# A nanobody interface on a WbuC cupin protein

An arginine on a loop of the target meets the nanobody's CDR3 through both charge and hydrogen bonding. It belongs to the cupin fold metalloprotein WbuC, a cupin domain-containing protein from Gammaproteobacteria. All structures and binding outcomes here are computed predictions, not measurements.

Target sequence: MIKLDENFYQALLADAELSCRKRAHKNLHKSPNEPVQRLCIALKRGTYVRPHQHLQANKWELIMALKGAVELVIFDDQGAVLQKIRLAPDGPTSAVELEPGSWHTLAPVTRDAVIFEVKEGPYTPAQSSDFAEWAPPEGDKTVEHFLQWLGDATVGDRFTQNH

Starting nanobody: EVQLVESGGGLVKPGGSLRLSCAASGRIDDNYAMAWFRQAPGKEREFVSAILGVNYTLYADSVKGRFTISRDNAKNSLYLQMNSLRAEDTAVYYCAATNLYWGLDLPNGYDYWGQGTLVTVSS

Numbering is sequential along each chain, with no antibody scheme, making that arginine R21. Replacements are always in the binder, and each variant is built on and compared with the best design so far.

## CDR2 and the flanking polar contacts

Problem: Is the variant with Y to I at position 56 and D to W at position 111 better, worse or the same?

Solution: Far worse, by prediction. Originally, Y56 in CDR2 rests against target P32, Y123 and P125, while D111 in CDR3 hydrogen-bonds to target S19 and pairs with R21. The variant cannot be placed reliably, and neither replacement can be blamed alone.

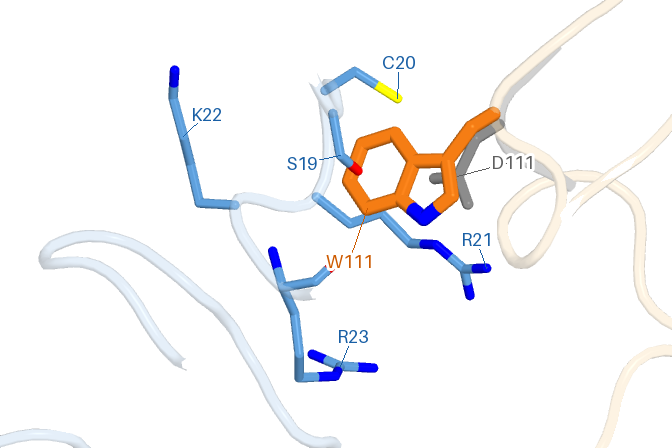
D to W at position 111, overlaid on the earlier pose, with the old side chain gray, the new one orange and target S19 to R23 blue. In every panel, a dashed line is a polar contact in that particular model; the text counts only contacts that most of the models share.

Problem: If we make N to R at position 31 and Y to H at position 56, do we lose affinity?

Solution: Yes, predicted affinity falls. N31 in CDR1 lies against target K26 and hydrogen-bonds to N27. Arginine might be unwelcome beside that lysine, but the new pose is uncertain and Y56 changes too.

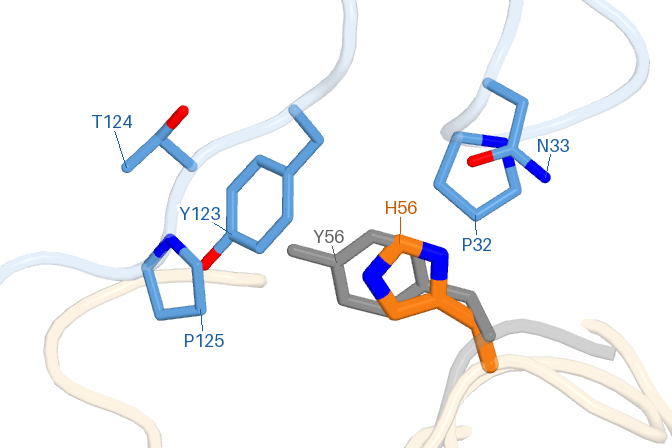
Y to H at position 56, near target P32, N33 and Y123.

Problem: How would binding shift with G to R at position 53 and D to L at position 105?

Solution: It is predicted to strengthen. G53 in CDR2 has no consistent partner, whereas R53 meets target K30 and P32 and hydrogen-bonds to the K30 backbone. In CDR3, D105 only grazes target A126, while L105 settles against P125 and Q127. Either may help, and both carry forward.

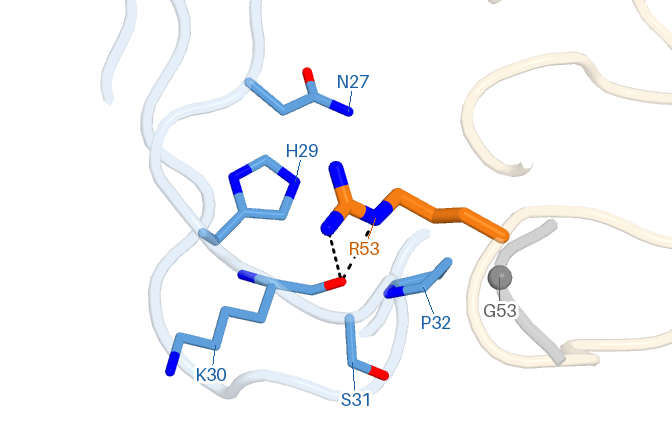
G to R at position 53, near target N27 and H29 to P32.

Problem: Is binding preserved with Y to L at position 56?

Solution: No, predicted binding is greatly reduced. Leucine still touches target P32 but loses tyrosine's contact with N33 and its hydrogen bond to the Y123 backbone. This patch probably needs the reach of a broad aromatic ring.

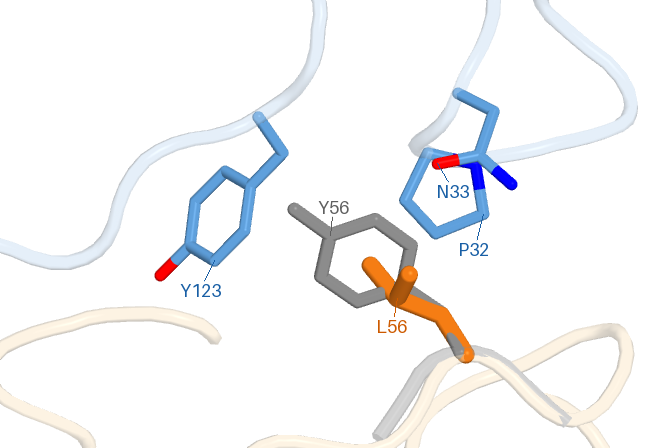
Y to L at position 56, beside target P32, N33 and Y123.

## CDR3 and the target's basic patches

Problem: What's the likely effect of L to K at position 100?

Solution: A large predicted loss in binding. L100 lies against target R21, R23, A24 and H25. Lysine yields no dependable pose, plausibly because the arginines repel its positive charge.

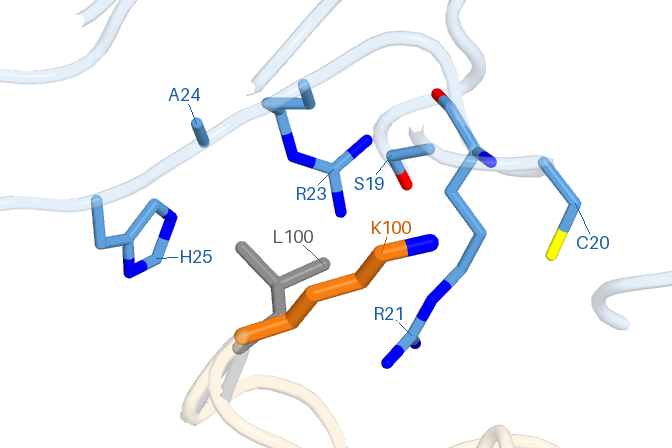
L to K at position 100, overlaid on the earlier pose near target R21, R23 and H25.

Problem: Suppose we are deciding whether to order G to M at position 103. Does it bind better or worse?

Solution: Much worse, in the model. G103 brushes target F131, and methionine makes fuller contact. However, binder L106 loses F131, and binder Y56 and T98 lose hydrogen bonds. Despite gains elsewhere, the loop may need glycine's small size or flexibility.

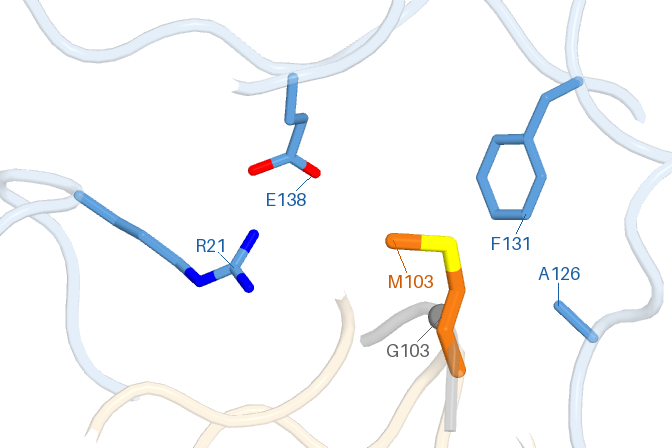
G to M at position 103, near target A126, F131 and E138.

Problem: Is the variant with Y to I at position 101 and D to E at position 111 better, worse or the same?

Solution: Far worse, by prediction. Y101 lightly touches target H25 and Y123, and D111 forms a salt bridge with target R21. Glutamate keeps the charge but adds length, while isoleucine removes a ring. Without a trustworthy pose, the cause stays open.

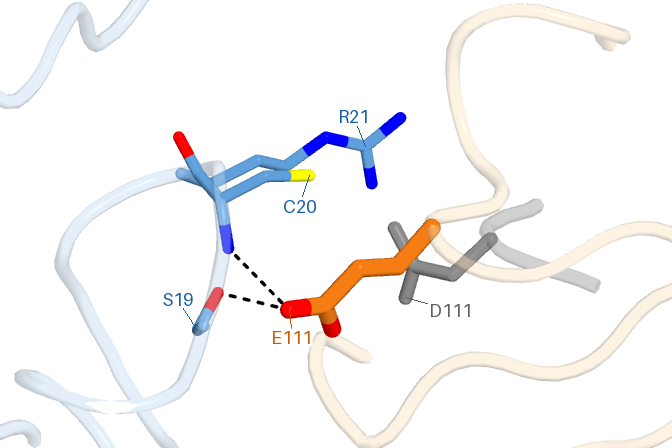
D to E at position 111, beside target S19, C20 and R21.

Problem: If we make L to R at position 100 and L to M at position 104, do we lose affinity?

Solution: Yes, predicted affinity falls sharply. L100 sits by target R21 and R23, and L104 against target Y123; the new contacts are uncertain. Repulsion would fit the lysine result, though methionine may contribute.

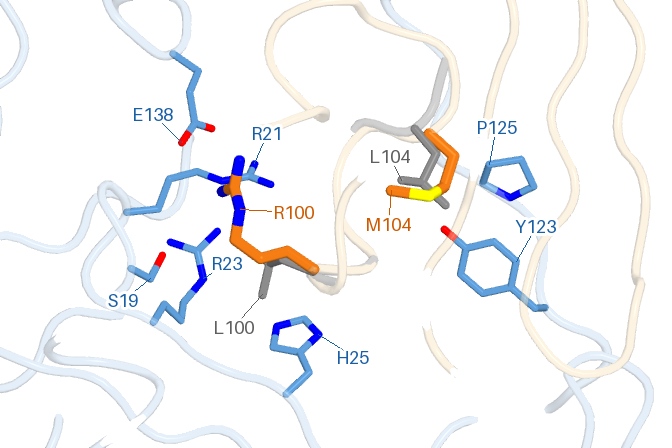
L to R at position 100 and L to M at position 104, overlaid on the earlier pose near target R21, R23 and Y123.

Problem: How would binding shift with R to E at position 53 and T to W at position 98?

Solution: It is expected to weaken greatly. R53 hydrogen-bonds to the target's K30 backbone, and T98 to target R21. Glutamate cannot donate such a bond, and tryptophan may be too bulky, but no reliable pose supports either explanation.

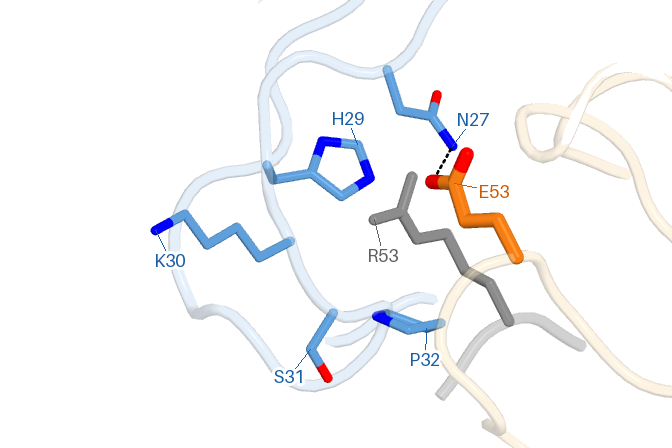
R to E at position 53, near target H29, K30 and P32.

Problem: Is binding preserved with L to D at position 100?

Solution: Preserved and improved, in the prediction. Where leucine offers only packing, aspartate forms salt bridges with target R21 and R23 and hydrogen-bonds to H25. Matching this positive patch apparently outweighs the hydrogen bonds lost by binder Y56 and T98. D100 carries forward.

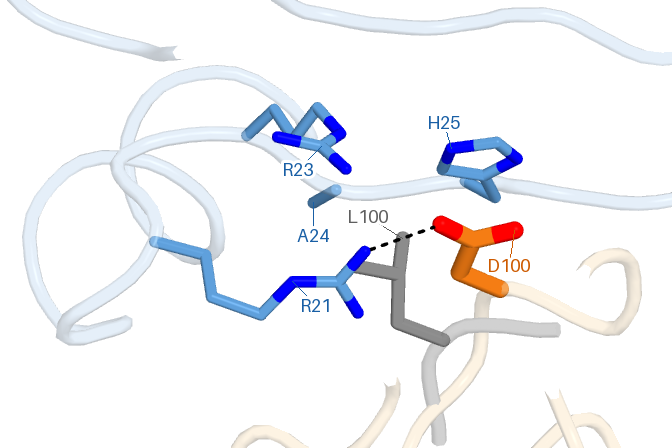
L to D at position 100, beside target R21, R23, A24 and H25.

Problem: What's the likely effect of R to L at position 53 with D to S at position 100?

Solution: A large predicted loss in binding. L53 still touches target K30 but lacks arginine's hydrogen bonds, which now go to the N27 and H29 backbone. S100 keeps its bond to target H25 but gives up the salt bridges. Either loss could matter.

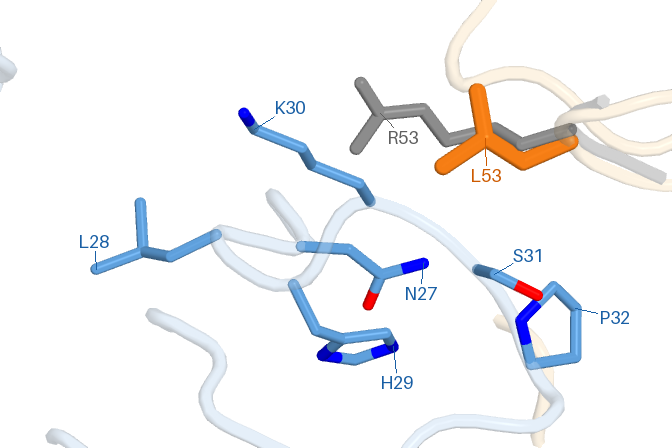
R to L at position 53, near target N27 to P32.

## The target's H25 strand and the aromatic contacts

Problem: Before we order N to D at position 99, does it bind better or worse than the best design so far?

Solution: Neither; predicted binding is about the same. Both side chains lie against target A24 and H25 and bond to the H25 backbone. D99 adds a hydrogen bond to that histidine while binder D100 loses its own, possibly an even trade. N99 stays.

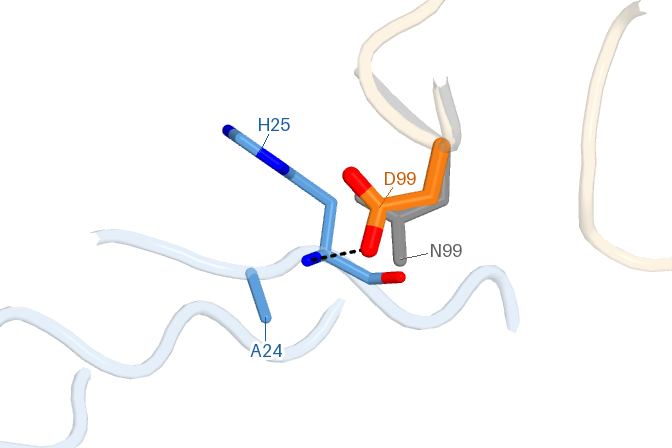
N to D at position 99, beside target A24 and H25.

Problem: Is the variant with Y to F at position 56 and N to D at position 99 better, worse or the same?

Solution: About the same, by prediction. D99 repeats its trade, and F56 keeps tyrosine's contacts with target P32, N33 and Y123. Given leucine's earlier result, the ring seems to matter more than the hydroxyl. Neither replacement is kept.

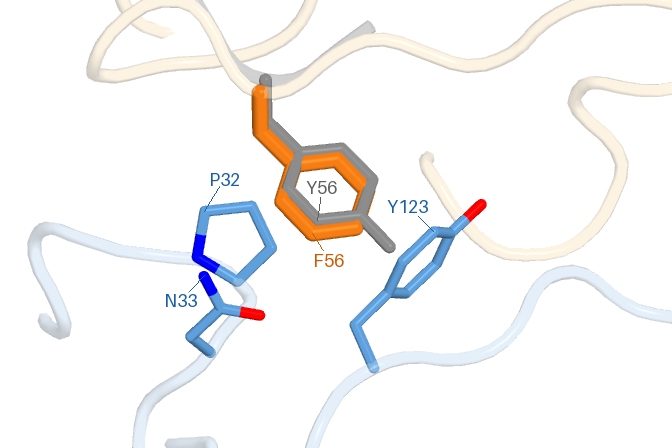
Y to F at position 56, beside target P32, N33 and Y123.

Problem: If we make Y to W at position 101 and L to V at position 104, do we lose affinity?

Solution: No, we gain predicted affinity. W101 retains tyrosine's packing and backbone hydrogen bond with target Y123 and also reaches N27, H29 and P32. Position 104 only skims the target before and after. The larger ring is a plausible contributor, though it is not tested alone. Both replacements carry forward, although binder D100 loses its salt bridge to target R23.

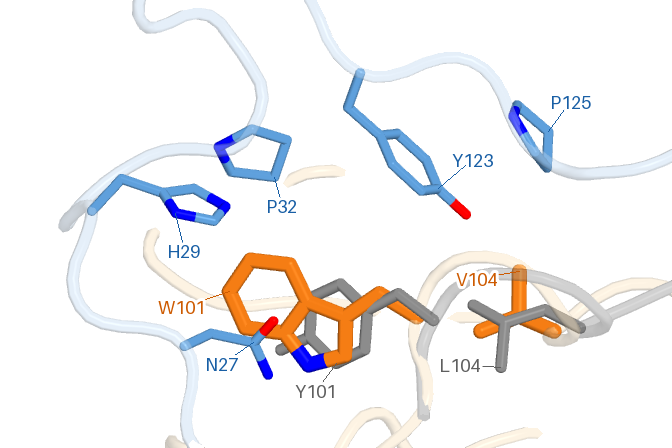
Y to W at position 101 and L to V at position 104, near target N27, H29, P32, Y123 and P125.

Problem: How would binding shift with R to L at position 53 and W to L at position 102?

Solution: It is predicted to weaken. L53 touches target P32 but loses arginine's bonds to the target backbone. L102 keeps target H52, A126 and F131, yet gives up tryptophan's contacts with H54, P125 and D130 and its bond to the T124 backbone. The effects cannot be separated, and neither replacement is kept.

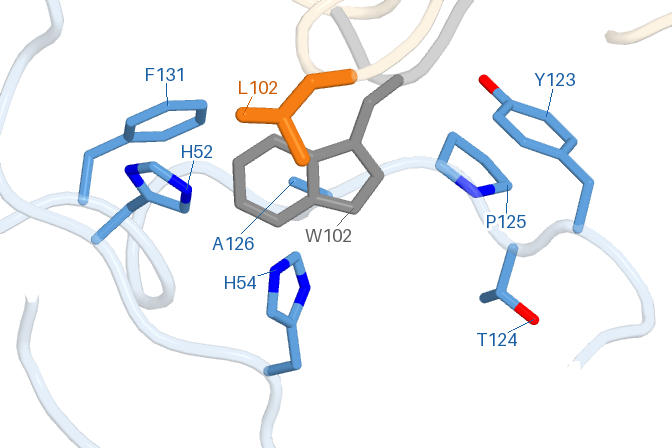
W to L at position 102, among target H52, H54, A126 and F131.

## The whole interface

The best design overall carries G to R at position 53, L to D at position 100, Y to W at position 101, L to V at position 104 and D to L at position 105. Its interface is confidently modelled, and its predicted binding is far better than the start's.

Final sequence: EVQLVESGGGLVKPGGSLRLSCAASGRIDDNYAMAWFRQAPGKEREFVSAILRVNYTLYADSVKGRFTISRDNAKNSLYLQMNSLRAEDTAVYYCAATNDWWGVLLPNGYDYWGQGTLVTVSS

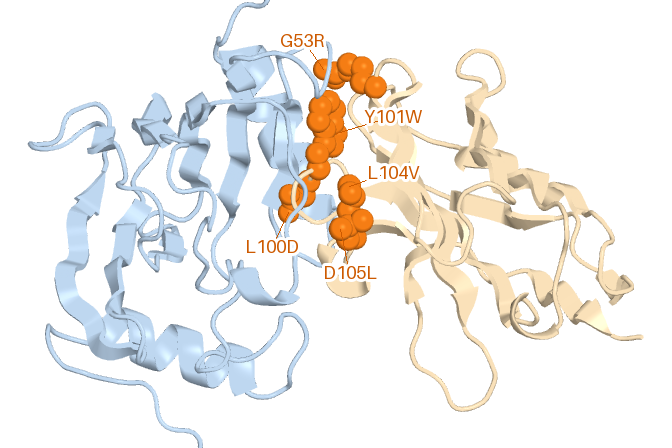
The final complex, with the target pale blue, the binder pale orange and side chains that differ from the start as orange spheres.

The predictions favor aspartate at binder position 100, facing target R21, tyrosine or phenylalanine at 56, against target P32, and glycine at 103. Single replacements show that each of these positions matters.

With less certainty, since they change only in pairs, the predictions favor arginine at 53 to bond with the target backbone, tryptophans at 101 and 102 for broad contact, leucine at 105 against target P125, and aspartate at 111 near target S19. Binder N31 and N99 supply hydrogen bonds along the target's H25 to N27 strand, and position 99 also tolerates aspartate.

The models argue against positive charge at 100, an aliphatic side chain at 56 and added bulk at 103.